The target is a DUF6922 domain-containing protein from Candidatus Altarchaeales.

Target sequence: MKQRAKGNLPEDFRKYFWDCEFDELIMEKYPKFIAERILCFGNIKEIKWLLTKLNKDMFLKISTTSRRLDERTKNFWKIYFQNE

Starting nanobody, numbered sequentially along the chain: QVQLQESGGGLVQAGGSLRLSCAASGGTISTLPIAWFRQAPGKAREFAAGIRSSDGRTDYEDSVKGRFTISRDNAKNTMYLQMNSLKPEDTAVYYCAAIEPTSIINGIPYEYDIYWGKGTQVTVSS

A model of the two together, with the target as the first chain:
């Protein structure tokens, strides 16, 4: 039987968090960390999920200012939000 | 700043083996979470194997589990990926990565830097 997990992230995201205890990650407790990791390592599916869980203002701030993201990625999101 | 350099890639027939190396300079990787990622042509970069720094636990993507072994040699400041029973689907550029935490909250590297290697090509022919 599957062990009950404390975390609330989809199981197929585990691979992006190999450096920590995935089963303890709660989106509401660590939104900046989880969002940055998904933006760094994730694909379209993961980013779409993130947009359903994170408010727009917080997503905008992280995606355009985070030092973990390269300048090309941040510029993409800056343009995206200008043209929304 | 840690700099990472992969080596050991090449052309190998299906069923064969390769060992990839990731040598670090500008800092030690013995205490850092480290991982191998791979990117096949036309596909997103994907996690293959990793070592968690706190307890040395290893994790593997399902498609490589049982065939690939991640390890490190702290004296040489080098990480390895032993790849056995290679398949054409393993053809990719393999990248090593290290995470250097700058702030840890409840065991989570809440602030960190990411260091990437330049990649080494692995081609598996049928």
């Amino acid at each position: 039987m599957k062990q009950r997990a404390k975390g609330n992230l989809p199981e197929d995201f585990r691979k992006y968090f190999w450096d920590c205890e995935f089963d303890e990650l709660i989106m509401e407790k660590y939104p900046k960390f989880i969002a940055e990791r998904i933006l760094c390592f994730g694909n379209i599916k993961e980013i779409k999920w993130l947009l359903t869980k994170l408010n727009k203002d917080m997503f905008l701030k992280i995606s355009t200012t985070s030092r973990r993201l390269d300048e090309r990625t941040k510029n993409f999101w800056k343009i995206y939000f200008q043209n929304e | 700043q840690v700099q990472l350099q992969e080596s050991g890639g090449g052309l190998v027939q299906a069923g064969g083996s390769l060992r990839l190396s990731c040598a670090a300079s500008g800092g030690t990787i013995s205490t850092l979470p480290i991982a191998w990622f791979r990117q096949a042509p036309g596909k997103a970069r994907e996690f293959a194997a990793g070592i968690r720094s706190s307890d040395g636990r290893t994790d593997y993507e399902d498609s490589v589990k049982g065939r690939f072994t991640i390890s490190r040699d702290n004296a040489k400041n080098t990480m390895y990926l032993q790849m056995n029973s290679l398949k054409p689907e393993d053809t990719a550029v393999y990248y090593c990565a290290a995470i250097e935490p700058t702030s840890i909250i409840n065991g989570i590297p809440y602030e960190y830097d990411i260091y990437w290697g330049k990649g080494t090509q692995v081609t598996v022919s049928s």

All structures and binding effects described here come from computation, not measurement.

The starting nanobody is our first template, the design against which a variant is compared. Variant 1 makes two changes in its CDR3 loop, N106S and P109F. N106 hydrogen-bonds to target Y30, and P109 rests against target F33. Predicted binding is essentially unchanged, and the template stays. S106 has no lasting partner, while F109 covers both target rings, but binder I108 and Y110 lose packing there. The phenylalanine may simply take over its neighbours' work.

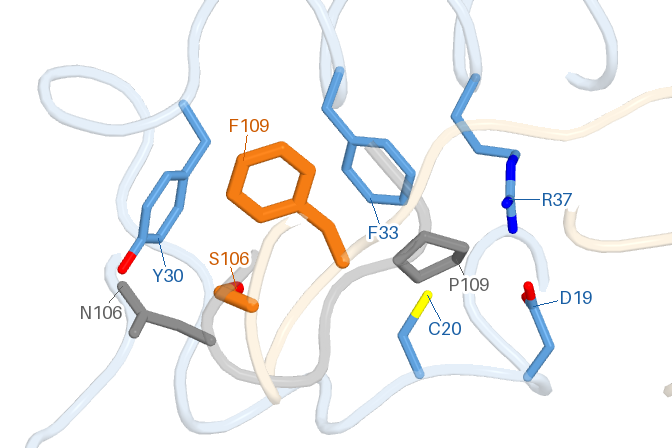
P109F and N106S near target Y30 and F33, with old side chains in gray, new ones in orange and target residues in blue. These views use one predicted model apiece and draw its polar contacts as dashes; the description keeps to bonds found in a majority of the models.

Variant 2 pairs A35E in CDR1 with D113L in CDR3. A35 lies against target W18, and D113 forms a salt bridge with target R67. The predicted effect is strongly negative, and no reliable bound structure emerges. Burying a charge beside the tryptophan could be costly, as could losing the salt bridge.

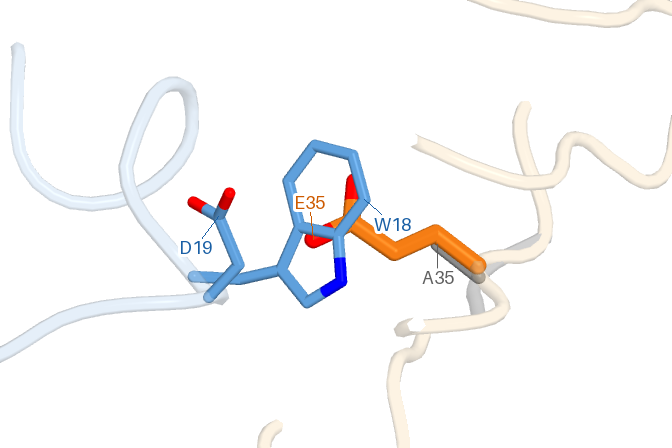
A35E beside target W18 and D19, with the variant laid onto the template's pose.

Variant 3 changes CDR3 with P109E and Y112E. Both original residues touch target F33, and Y112 also hydrogen-bonds to target R37 and holds target R68 through packing and a backbone hydrogen bond. The pair is predicted to impair binding severely. The complex cannot be modelled with confidence, but glutamate is probably a poor substitute for rings that cover a phenylalanine, even with arginines nearby.

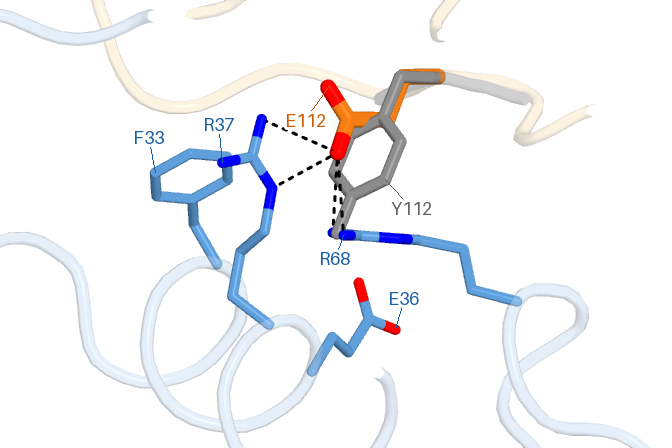
Y112E among target F33, E36, R37 and R68.

Variant 4 combines T102Y and Y112K, both in CDR3. T102 only grazes target R67, whereas Y112 engages target F33, R37 and R68. This is expected to be a much weaker binder, and its placement on the target is uncertain. Both charges at position 112 have now accompanied large losses, suggesting a need for the aromatic ring, although neither change was made alone.

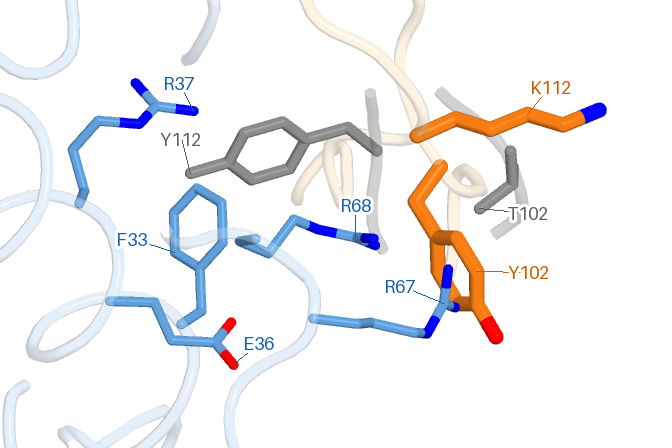
Y112K and T102Y with target F33, R37, R67 and R68.

Variant 5 brings N106E and Y112W to CDR3, replacing the asparagine bonded to target Y30 and the tyrosine among target F33, R37 and R68. The changes are expected to enhance affinity, and both enter the template. E106 keeps the hydrogen bond and adds a salt bridge to target K29. W112 gives up the hydrogen bond to R37 but keeps the backbone bond to R68, and it spreads across target F33, E36, R37, C40 and R68. The larger ring plausibly fills this site better, since even charged side chains offer nonpolar stems to pack against.

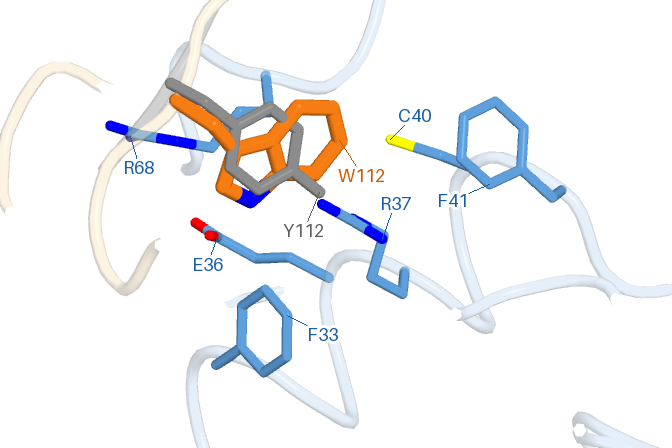
Y112W with target F33, E36, R37, C40, F41 and R68.

Variant 6 alters adjacent CDR3 residues with E111F and W112Q. E111 makes salt bridges to target K32 and R68, and W112 has the broad packing just described. A large reduction in affinity is expected. F111 leans on R68 but cannot pair with its charge. Q112 touches target F33 and hydrogen-bonds to target R37 and R68, yet covers much less surface. These polar contacts apparently cannot make up for the lost packing and salt bridges.

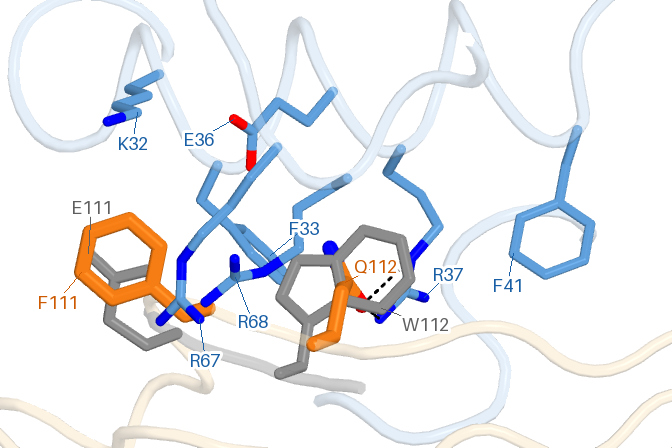
W112Q and E111F near target K32, F33, R37 and R68.

Variant 7 carries G107E, P109E and E111T in CDR3. In the template, G107 brushes target C20, P109 sits on target F33, and E111 pairs with target K32 and R68. The predicted effect is very negative. The nanobody shifts: E109 now pairs with K32, E107 finds no stable partner, and T111 hardly reaches R68. Binder E106 and I108 also lose contacts, so the new salt bridge seems to come at the cost of the loop's overall fit.

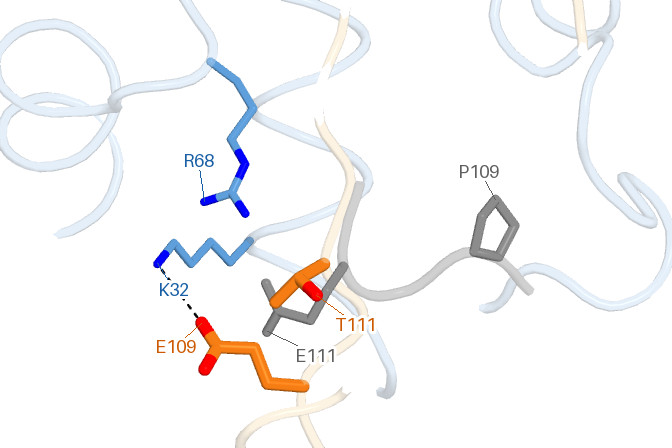
P109E and E111T with target K32 and R68, the template laid onto the new pose.

Variant 8 introduces R52W in CDR2 and I99Y in CDR3. R52 contacts target D19 and C20 and forms a salt bridge with target E21, while I99 touches target W18. The result is expected to be a far weaker binder. With no trustworthy model of the complex, we can only suspect that the bulky rings crowd this target loop or that the arginine's polar contacts are missed.

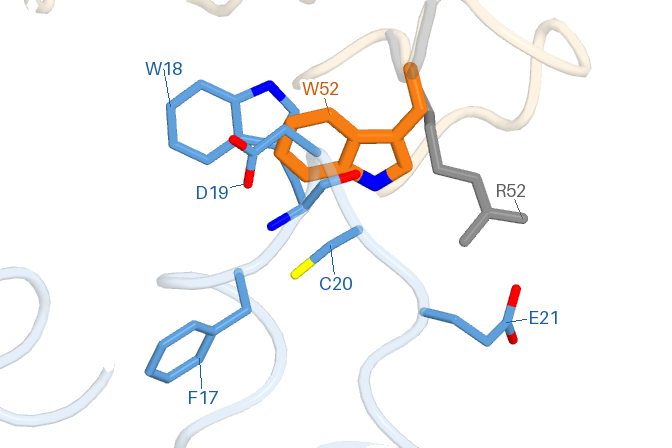
R52W beside target residues F17 to E21, with the variant laid onto the template's pose.

Variant 9 makes I34V in CDR1 and E106Q in CDR3. The backbone of I34 hydrogen-bonds to target W18, and E106 engages target K29 and Y30. The predicted effect is neutral, so neither change is kept. V34 preserves the backbone bond, and Q106 still bonds to Y30 but loses the salt bridge. That bridge therefore looks dispensable, which points indirectly to W112 as the source of the gain in variant 5.

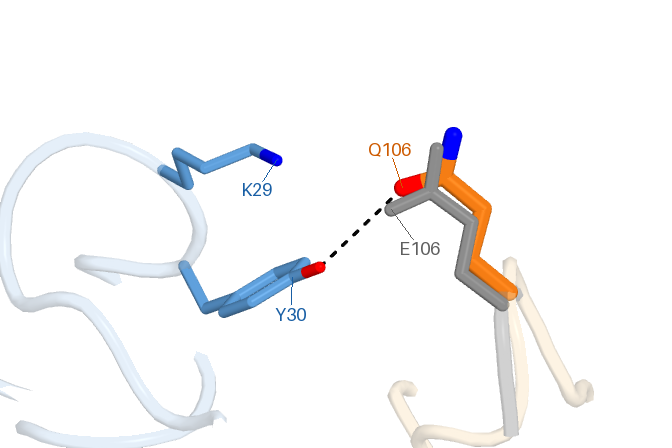
E106Q next to target K29 and Y30.

Variant 10 changes CDR2 with I51P, S53R and S54K. I51 makes only glancing contact with target W18, and neither serine has a consistent partner. Together the changes are predicted to improve binding, and all three join the template. P51 packs against W18, while K54 stays peripheral. R53 forms a backbone-to-backbone hydrogen bond with W18, lies along target D19 and C20, and makes a salt bridge to target E21. In CDR1, the backbone bond to W18 passes from binder I34 to P33. A closer fit to this acidic loop seems to outweigh a new approach of like charges, binder R52 and target R14.

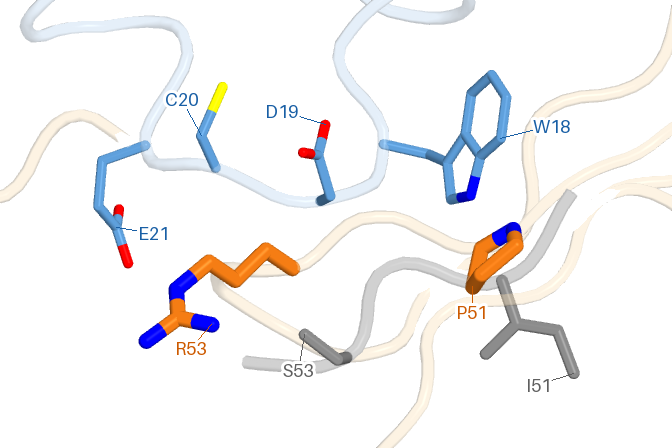
S53R and I51P with target W18, D19, C20 and E21, the previous template laid onto the new pose.

Variant 11 combines P51I in CDR2 with E111D in CDR3. P51 rests on target W18, and E111 reaches target K32 and R68. This pair is expected to reduce affinity sharply. I51 scarcely meets W18, and binder P33 loses its hold on that residue. The shorter D111 pairs with target R67 and R68 instead of K32 and R68. A looser fit around W18 may be responsible, or the altered reach of the acid: keeping a charge need not keep its partners.

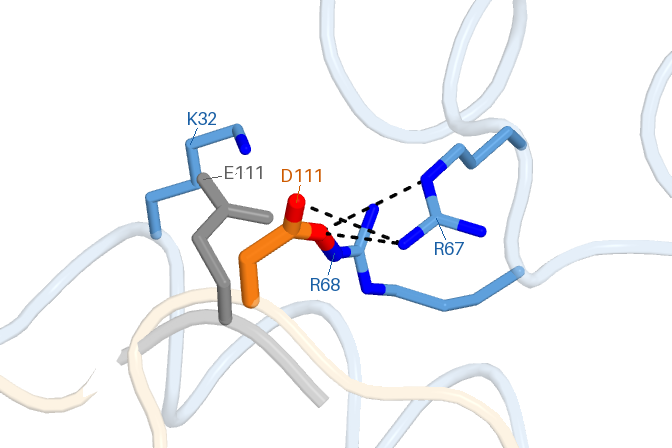
E111D among target K32, R67 and R68.

Variant 12 applies A35V in CDR1 and P51K in CDR2, at two positions that flank target W18. It is expected to be a weaker binder. V35 still touches the tryptophan, but K51 hardly does, and binder P33 loses its hydrogen bond and framework F37 its packing there. The larger side chains may disturb how W18 is seated.

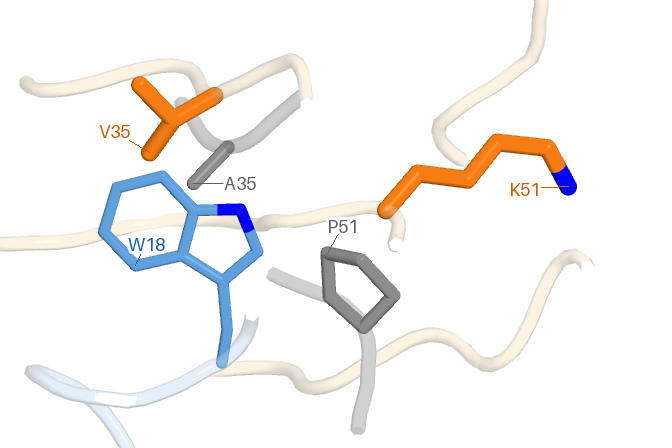
A35V and P51K around target W18.

Variant 13 replaces two prolines through P51V in CDR2 and P109H in CDR3. P51 contacts target W18, and P109 now touches target C20 and F33. Binding is predicted to be greatly impaired. H109 leaves those partners for a hydrogen bond and packing with target D19. V51 only skims W18, and binder P33 again loses its grip on it. Proline at 51 may support an arrangement that other side chains do not, though the histidine could share the blame.

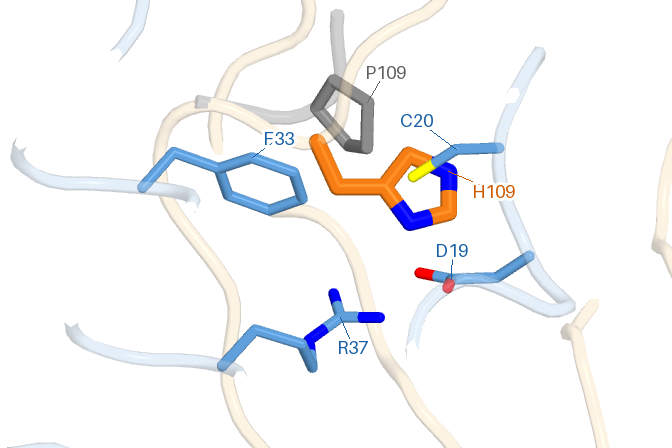
P109H near target D19, C20, F33 and R37.

Variant 14 changes CDR1 with P33V and I34D. P33 lies against target W18 and D19, with a backbone bond to W18, which I34 only lightly touches. The predicted effect is negative. The new residues keep the same contacts, so these do not explain the result. Binder R53, E106 and I108 each lose an interaction elsewhere, perhaps because an aspartate in place of a hydrophobic residue unsettles the nanobody's loops.

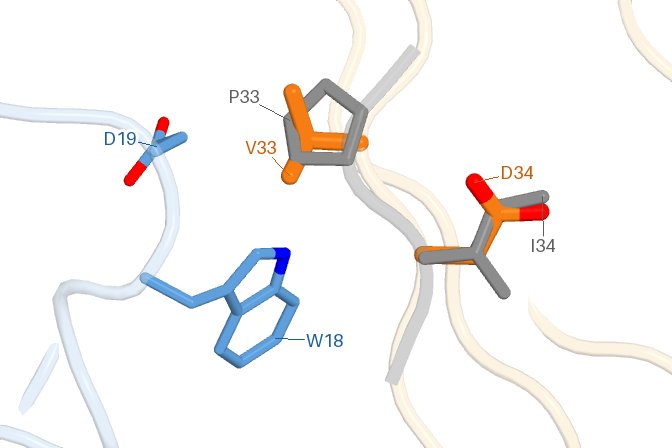
P33V and I34D beside target W18 and D19.

Variant 15 spans all three CDRs with P33N, P51I and Y110E. Both prolines contact target W18, P33 also meets target D19, and Y110 grazes target F33. The combination is expected to reduce affinity. N33 retains only D19, I51 makes little contact with W18, and E110 stays at the margin. Binder R53 also loses its backbone bond to W18, again suggesting a poorer fit around the tryptophan.

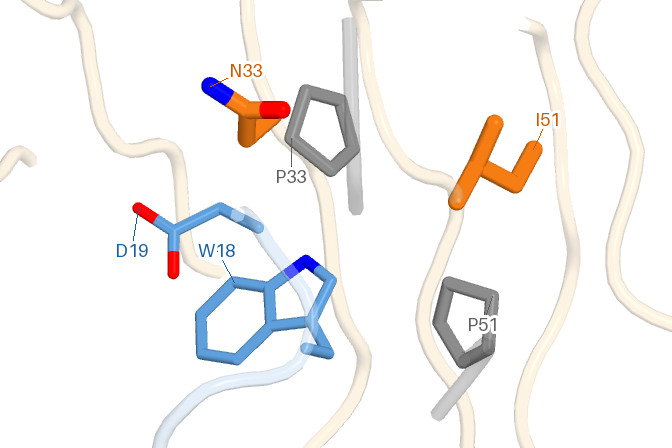
P33N and P51I with target W18 and D19.

Variant 16 makes I99V and P109A in CDR3. In this template I99 touches target W18, D19 and F41, and P109 touches target C20 and F33. The predicted effect is positive, and both changes pass into the template. V99 keeps its partners and adds target R37, while A109 sits against target Y30 and F33. Binder I108 trades F33 for target E24, Y110 gains a hydrogen bond to D19, and E106 loses its polar contacts. The smaller residues may let CDR3 settle more comfortably, but their contributions cannot be separated.

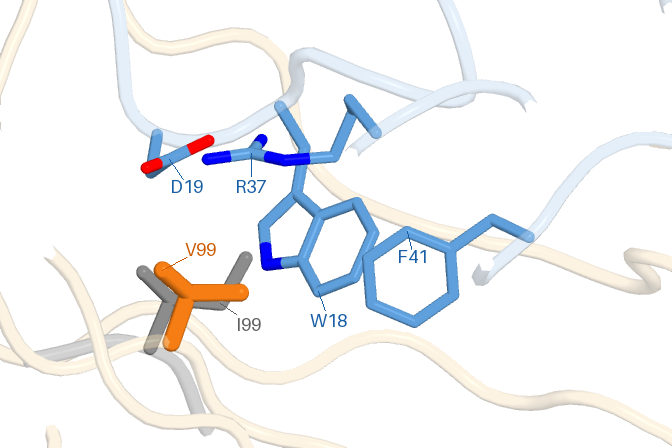
I99V among target W18, D19, R37 and F41.

Variant 17 changes CDR2 with R53N, K54Y and D59Y. R53 runs along the target loop from W18 to E21, whereas K54 merely brushes target E21 and D59 brushes target R14 and K15. The changes are predicted to impair binding and are not kept. N53 still touches target D19 and C20 and bonds to the C20 backbone, but lacks the W18 backbone bond and the E21 salt bridge. Y54 packs against C20 and E21, and Y59 against K15, which apparently does not compensate.

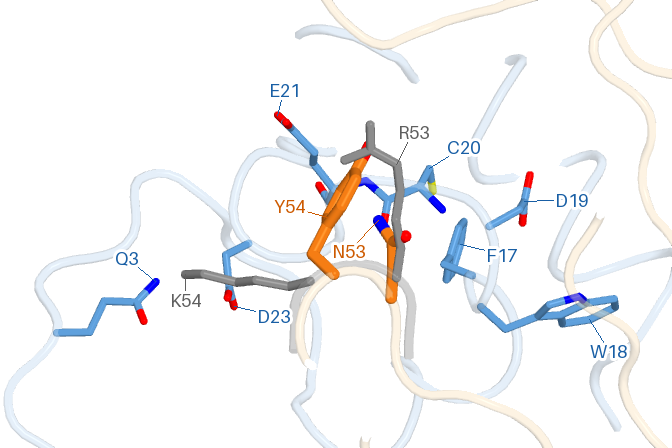
R53N and K54Y near target W18, D19, C20, E21 and D23.

The best design overall is variant 16, which carries I51P, S53R, S54K, I99V, N106E, P109A and Y112W. It is expected to be a much stronger binder than the starting nanobody, and its interface is modelled with confidence.

Final sequence: QVQLQESGGGLVQAGGSLRLSCAASGGTISTLPIAWFRQAPGKAREFAAGPRRKDGRTDYEDSVKGRFTISRDNAKNTMYLQMNSLKPEDTAVYYCAAVEPTSIIEGIAYEWDIYWGKGTQVTVSS

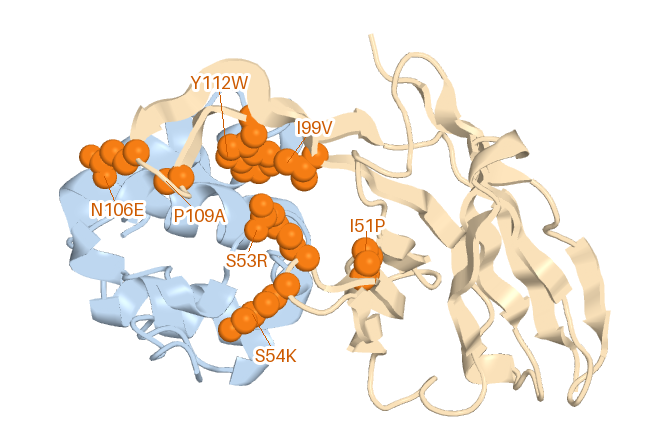
The whole final complex, with the target in pale blue, the binder in pale orange and side chains that differ from the start as orange spheres.

For this target, the predictions favor a binder that fits closely around two nonpolar features. One is target W18, enclosed by compact binder residues (P33, A35, P51, A97 and V99) and framework F37, with backbone hydrogen bonds from P33 and R53. The other is the helical surface around target F33, R37 and F41. It favors a large aromatic at binder position 112, preferably tryptophan, and a nonpolar residue such as alanine at 109, while binder F37, I114 and W116 cover F41. Around these patches, the favored charges are arginine at binder position 53, facing target E21, and glutamate at 111, facing target R68. The charge at binder position 106 appears optional.

The predictions argue against charged or polar replacements for the binder's ring at 112, glutamate or histidine at 109, bulkier residues at 35 or 99, and giving up P33, P51, R53 or E111. Because every variant combines changes, these preferences are inferences, firmest at positions 51 and 112, where several different substitutions point the same way.